# Fitting a nanobody to a CdiI immunity protein

Our target was a CdiI immunity protein domain-containing protein from the bacterial family Erwiniaceae. The site was a largely helical surface, with aromatic and aliphatic side chains lying among charged ones.

Here is the target: MKKYESMRLFFKIFFGQDAEVWGETYQEIIDAYVVFQDGVDEQLIVEVDDFLACYPDNSSAKPALEKFCGGMSYLRPSPVEFLIWLSAYLKQKREAQ

And here is the starting nanobody: QVQLQESGGGLVQPGGSLRLSCAASGFTVRDYIMSWVRQAPGEGREWVSVIKPGGGPIYYVDSVKGRFTIARDNVKNTLYLLMDSLKSDDTAVYYCAKFTSKRKKEKKMYWGQGTQVTVSS

The two are predicted to dock like this:
């Protein structure tokens, strides 16, 4: 089992070169993920939170995202800020289920 | 009304091939994100492949890369999953799914009824 496998698959499907097919904003893309997965995968939240604990600065997070998830170093406003937002938004969507 | 009808499943020997079809009505397959999802007994759903509107695939699960191909026929308005070199681990019910385009604000998934694929000697 690869570490951060749920994160890797999530980014590969929804945040690859064709991310715009899912939506025009990050929020729309995540809303598409929730519909596509029929809910929020709890493992994804666990992995994002663990990643943030292990790589709390953009200087460490960028190489780790490249290693585990491929090509995500350009997330806005920054990878760490995006992941903090993502964790919170996924938890909000989970609770709204 | 959106309808998706899968067919082409069956019993096949390991190493065999199958072509699954998903006949669509009520929408044009070319215009939407389409996918194949499979579910084996006692397991959760697994996304097998995803194809983008007007283009090629954006995703294959690692276990099927090089063996499965997602494709569509715009004339027949049909989505396909071409499966080669089948293994026992590929045994599952396979579902076709339609997702709304990015131009729709409301996101929805539409599902077919599934077709059984059984890989057994």

Residues are numbered sequentially along each chain, without an antibody scheme. Every structure and every change in binding came from a computational model judging predicted interfaces, and none was measured.

At the start, the binder's CDR1 rested on target Val21 and Trp22. CDR2 reached from there to target Asp18, Leu9, Lys12 and Ile13, while CDR3 covered target Trp22, Ala32, Val35 and Phe36. The framework joined in, notably through binder Trp47. Each trial made replacements in the best binder so far, which we will call the parent sequence.

## Trial 1

Here was the call for Phe99Tyr with Lys107Met: predicted binding was flat. Both positions lay in CDR3. Tyrosine kept the phenylalanine's contacts with target Trp22, Ala32 and Val35, while methionine stayed on target Val35 and traded Ala32 for Asp31. Much the same surface was covered, and neither replacement was kept.

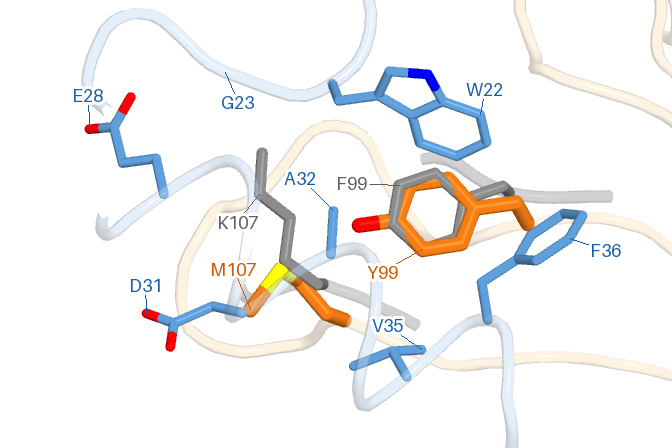
Phe99Tyr and Lys107Met, with old side chains in gray, new ones in orange, and target residues including Trp22, Asp31 and Val35 in blue. Throughout, dashed lines are the polar contacts of just the one model drawn; the text counts only contacts that most of the models share.

## Trial 2

Scoring Phe99Tyr alone suggested essentially unchanged binding in the model. The ring, now carrying a hydroxyl, added target Phe36 to its neighbors. Elsewhere, binder Trp47 gained target Ile13 and binder Lys107 lost target Ala32. These shifts brought no clear benefit, so the parent sequence stood.

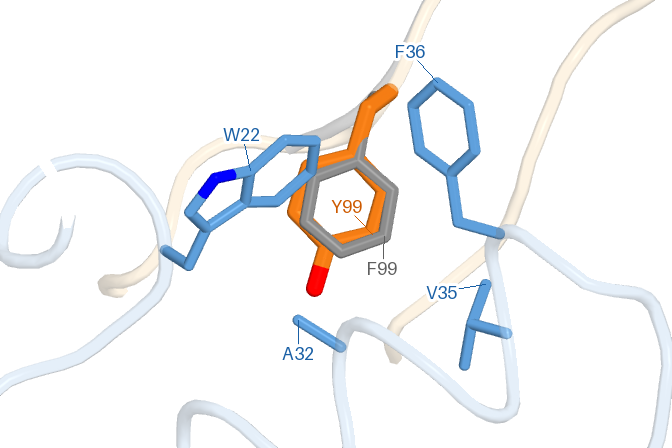
Phe99Tyr beside target Trp22, Ala32, Val35 and Phe36.

## Trial 3

The Ile33Leu variant's predicted affinity for the target decreased. In CDR1, both isomers lay against target Val21 and Trp22, and binder Lys52 even gained a contact with that valine, so the contacts did not explain the loss. Perhaps isoleucine, which branches closer to the backbone, fitted more snugly. Ile33 stayed.

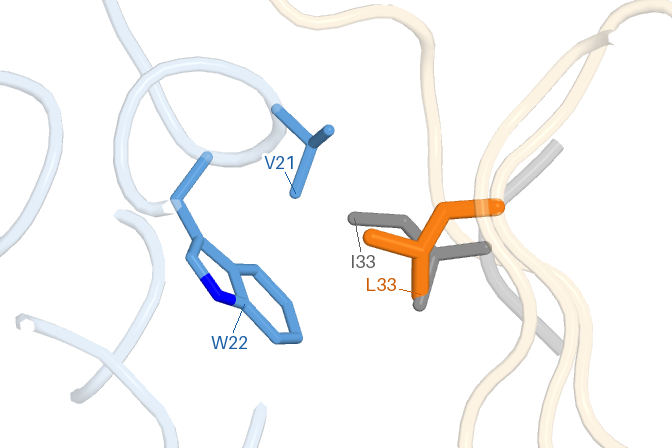
Ile33Leu beside target Val21 and Trp22.

## Trial 4

Given Val50Phe and Lys102Leu, modelled binding dropped. In the parent sequence, Val50 in CDR2 only grazed target Trp22 and Phe36, and Lys102 in CDR3 had no lasting partner. The variant could not be placed reliably on the target, so crowding by the larger ring was only a guess. Both replacements were discarded.

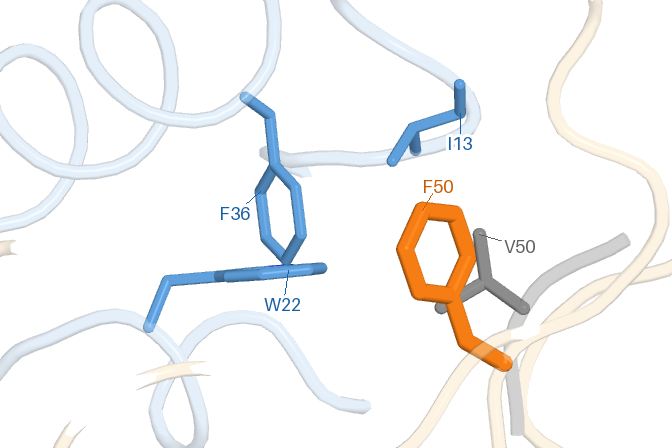
Val50Phe with target Ile13, Trp22 and Phe36.

## Trial 5

From what the model said, Thr100Gly with Lys107Pro likely had little effect on binding. CDR3 position 100 made no consistent contact as either residue, and proline sat on target Ala32 and Val35 just as lysine had. That hinted that this nonpolar patch had little use for the lysine's charge. The parent sequence was unchanged.

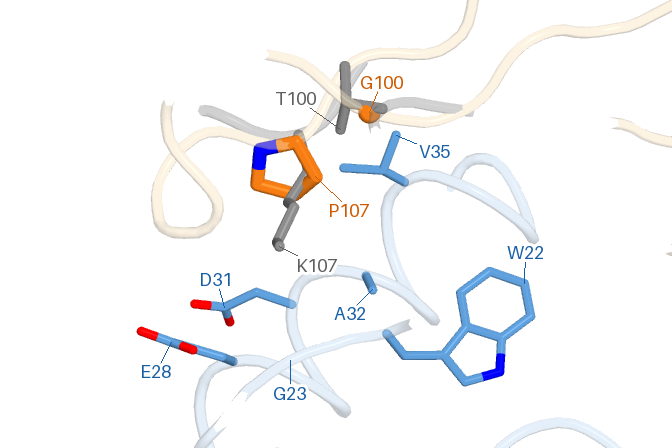
Thr100Gly and Lys107Pro with target residues including Ala32 and Val35.

## Trial 6

For Ser101Arg with Lys107Met, the call was that predicted binding went up. In CDR3, Ser101 had brushed target Val21, whereas the longer arginine lightly touched target Trp22 and the oppositely charged Glu28. Methionine kept target Ala32 and Val35, natural partners for an uncharged chain, and added Asp31.

Since Met107 had brought no gain as part of trial 1, the arginine may have mattered, but it was never introduced alone. Both replacements entered the parent sequence.

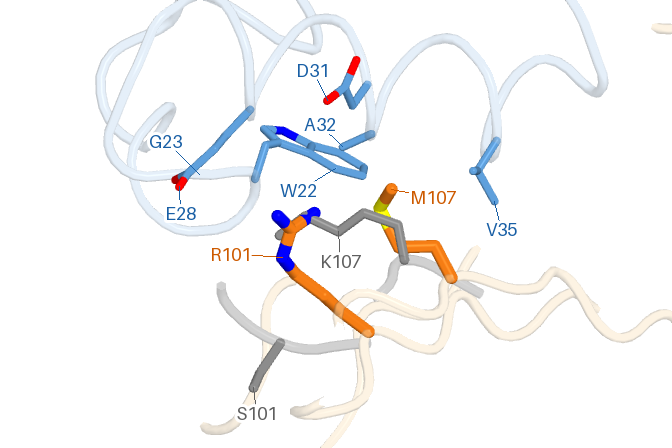
Ser101Arg and Lys107Met with target Trp22, Glu28, Asp31, Ala32 and Val35.

## Trial 7

Scoring Lys52Leu gave a prediction of far better binding. This CDR2 lysine had formed a salt bridge with target Asp18. Leucine gave up the bridge, remained against Asp18 and also met target Val21 and Trp22. Around it, binder Trp47 gained target Leu9 and Ile13, and binder Pro57 gained Asp18, while binder Ile58 lost Asp18 and Trp22 and binder Tyr59 lost Leu9.

Why would surrendering a salt bridge pay? Burying a charge means stripping away its water, and a compact hydrocarbon probably suited the neighboring valine and tryptophan better. Leu52 was carried forward.

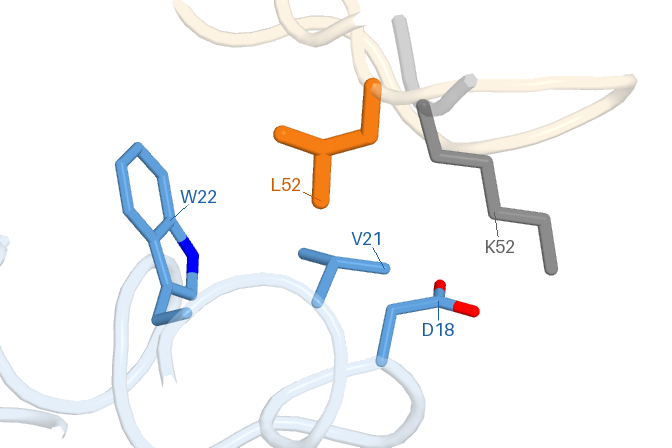
Lys52Leu beside target Asp18, Val21 and Trp22.

## Trial 8

With Tyr59Arg and Arg101Lys, the variant's computed affinity decreased sharply. Tyr59 in CDR2 had lain against target Lys12 and Ile13, hydrogen bonding to the Lys12 backbone. Binder Arg101 by now leaned on target Trp22 and formed a salt bridge with Glu28.

No trustworthy complex emerged for the variant. An arginine beside target Lys12 might have been repelled, but either replacement could have done the damage, and neither was kept.

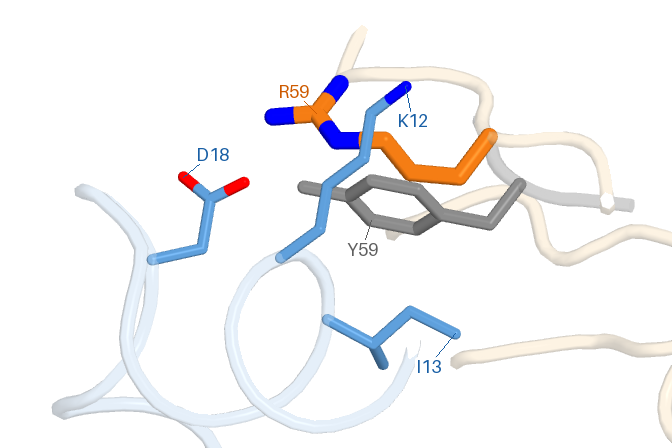
Tyr59Arg with target Lys12, Ile13 and Asp18.

## Trial 9

Given Leu52Tyr and Pro57His, both in CDR2, predicted binding dropped steeply. Tyrosine lost target Val21 but made hydrogen bonds to target Trp22 and the Ile13 backbone. Histidine hydrogen bonded to target Gln17 and Asp18, where proline had simply touched Asp18. Meanwhile, binder Tyr59 lost its bond to the target backbone.

Notice that the new hydrogen bonds guaranteed nothing, perhaps because they merely replaced bonds to water. The parent sequence stood.

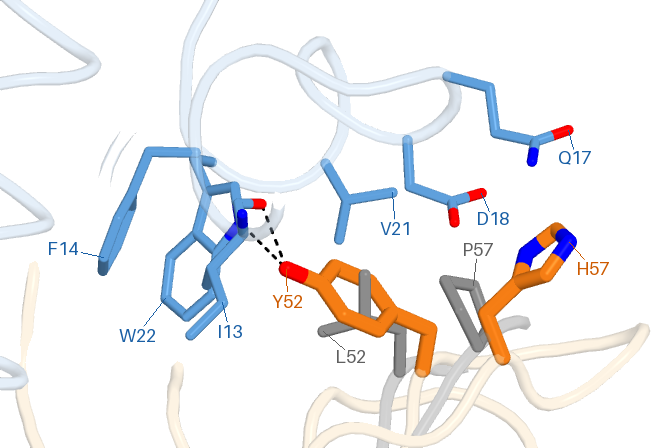
Leu52Tyr and Pro57His with target Ile13, Gln17, Asp18, Val21 and Trp22.

## Trial 10

According to the model, Val50Phe with Phe99Met likely diminished binding a great deal. At binder position 50, the ring reached beyond target Phe36 to Ile13 and Trp22. Met99 kept target Trp22 and gained Phe36 but left Ala32 and Val35. Binder Trp47 lost target Leu9 and Ile13, and binder Leu52 lost Trp22.

A bulky Phe50 may have displaced its neighbors, which would also fit trial 4, although neither trial isolated it. The pair was dropped.

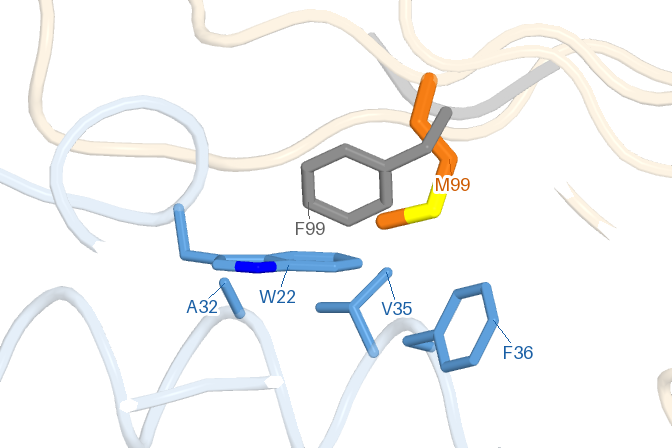
Phe99Met with target Trp22, Ala32, Val35 and Phe36.

## Trial 11

Here was the call for Tyr59Phe with Phe99Tyr: computed binding was up. Without its hydroxyl, binder residue 59 lost the hydrogen bond to the target backbone but still lay on target Lys12 and Ile13. Tyr99 exchanged target Trp22, Ala32 and Val35 for Phe36. Binder Leu52 lost target Val21, and binder Pro57 lost target Asp18.

Those contacts offered no obvious reason for a gain. Phe99Tyr had been neutral in an earlier parent sequence, so the less polar ring at 59 was a plausible, unproven contributor. Both replacements were carried forward.

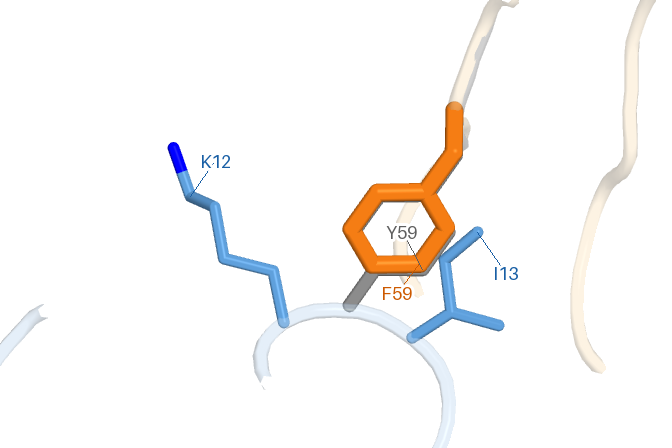
Tyr59Phe beside target Lys12 and Ile13.

## Trial 12

Scoring Phe59Val pointed to poorer predicted binding. Valine still touched target Lys12 and Ile13, and binder Val50 gained Ile13 too, but binder Trp47 lost target Leu9 and binder Leu52 lost target Trp22. A small branched side chain probably could not stand in for the broad face of a ring. Phe59 remained.

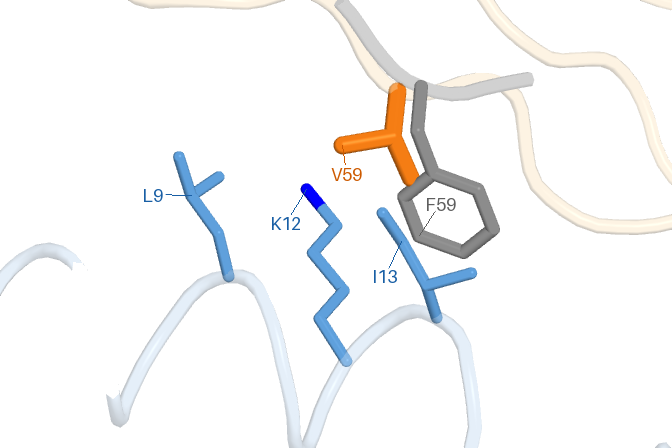
Phe59Val with target Leu9, Lys12 and Ile13.

## Trial 13

With Leu52Asn and Lys105Arg, the variant's expected affinity decreased greatly. Binder Leu52 had rested on target Trp22, while Lys105 in CDR3 had no stable contact. The model found no convincing arrangement for the new complex. Placing a polar amide beside the tryptophan seemed the likelier cause, though the two effects could not be separated. Neither replacement was retained.

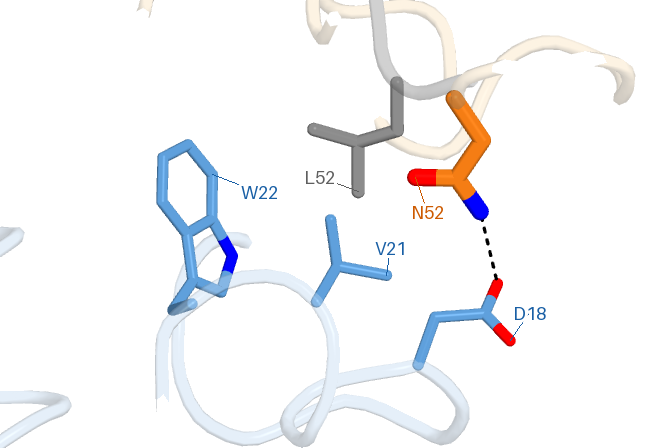
Leu52Asn with target Asp18, Val21 and Trp22.

## Trial 14

Given Phe59Asp, modelled binding dropped. The aspartate kept target Lys12 and Ile13, added Leu9 and even formed a salt bridge with Lys12. That attraction apparently did not repay losing the ring and putting a charge beside two aliphatic side chains. The parent sequence kept its phenylalanine.

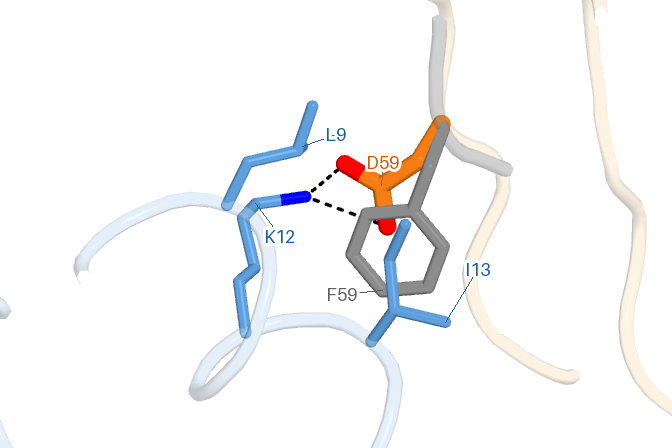
Phe59Asp with target Leu9, Lys12 and Ile13.

## Trial 15

From what the model said, Arg101Ser with Met107Tyr likely diminished binding. Arginine had touched target Gly23 and paired with Glu28, whereas the short serine held on to nothing. Tyr107 kept target Ala32 and Val35 but lacked the methionine's contact with Trp22, and binder Tyr99 picked up Val35. Either CDR3 loss could have mattered, and both replacements were set aside.

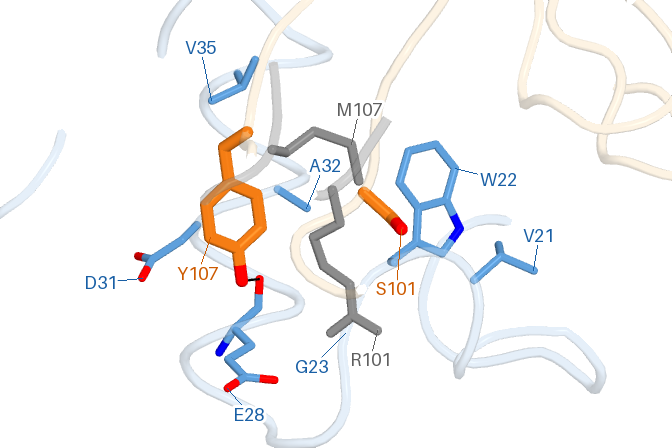
Arg101Ser and Met107Tyr with target Trp22, Gly23, Glu28, Ala32 and Val35.

## Trial 16

For Pro53Glu with Arg101Ser, the call was that predicted binding went far down. Pro53 in CDR2 had nestled against target Val21, which glutamate only skimmed, and serine again forfeited target Gly23 and Glu28. Binder Pro57 regained target Asp18. In the framework, Asp62 paired with target Arg8, but Lys65 neared the like-charged target Lys12 and Trp47 lost target Leu9.

Adding an acid while removing a base probably suited this acidic stretch of the target poorly. The parent sequence stood.

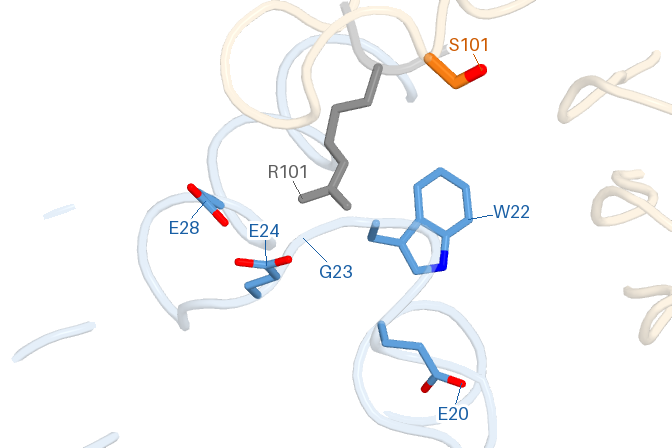
Arg101Ser with target Glu20, Trp22, Gly23, Glu24 and Glu28.

## Trial 17

Scoring Ile33Leu with Tyr99His suggested far poorer binding in the model. Binder Ile33 had contacted target Val21 and Trp22, and binder Tyr99 had met target Phe36. The variant's placement was too uncertain to read new contacts. Leu33 had already been unfavorable alone, and the smaller, more polar histidine may have added to the cost. Neither was kept.

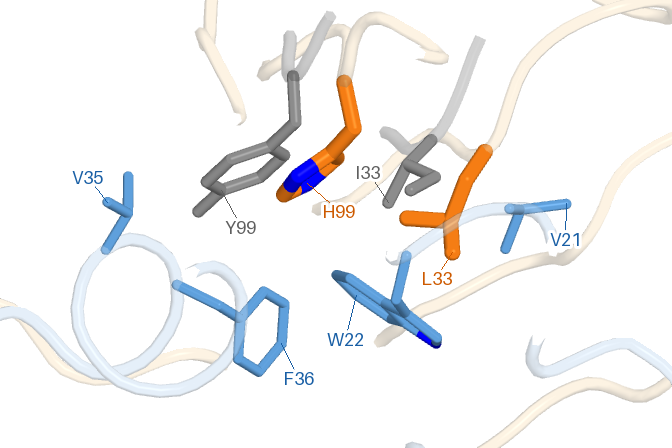
Ile33Leu and Tyr99His with target Val21, Trp22, Val35 and Phe36.

## The final design and what the target favored

The best design came from trial 11. It carried Lys52Leu, Tyr59Phe, Phe99Tyr, Ser101Arg and Lys107Met, had a confidently modelled interface, and was predicted to bind far better than the starting nanobody.

Here is its sequence: QVQLQESGGGLVQPGGSLRLSCAASGFTVRDYIMSWVRQAPGEGREWVSVILPGGGPIFYVDSVKGRFTIARDNVKNTLYLLMDSLKSDDTAVYYCAKYTRKRKKEMKMYWGQGTQVTVSS

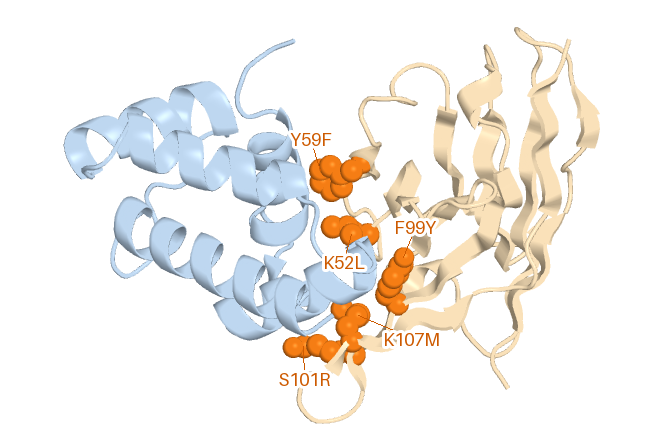
The whole final complex, with the target in pale blue, the binder in pale orange and side chains that differ from the start as orange spheres.

So what did this target want? The predictions favored well-fitted nonpolar side chains, most clearly leucine at binder position 52 against target Trp22, phenylalanine at 59 against target Lys12 and Ile13, and isoleucine at 33 against target Val21 and Trp22. On the weaker evidence of paired replacements, they favored arginine at 101 for target Glu28, methionine at 107 for target Trp22, Ala32 and Val35, proline at 53 for target Val21, and a small valine at 50 with tyrosine or phenylalanine at 99 near target Phe36. Binder Trp47 and Arg45, never varied, completed the interface, the first spanning target Leu9, Ile13 and Phe36 and the second pairing with target Asp38.

The predictions went against variants with bulk at binder position 50, polar groups at 52, or small or charged residues at 59. Above all, they favored keeping good hydrophobic packing over trading it for an extra hydrogen bond or salt bridge.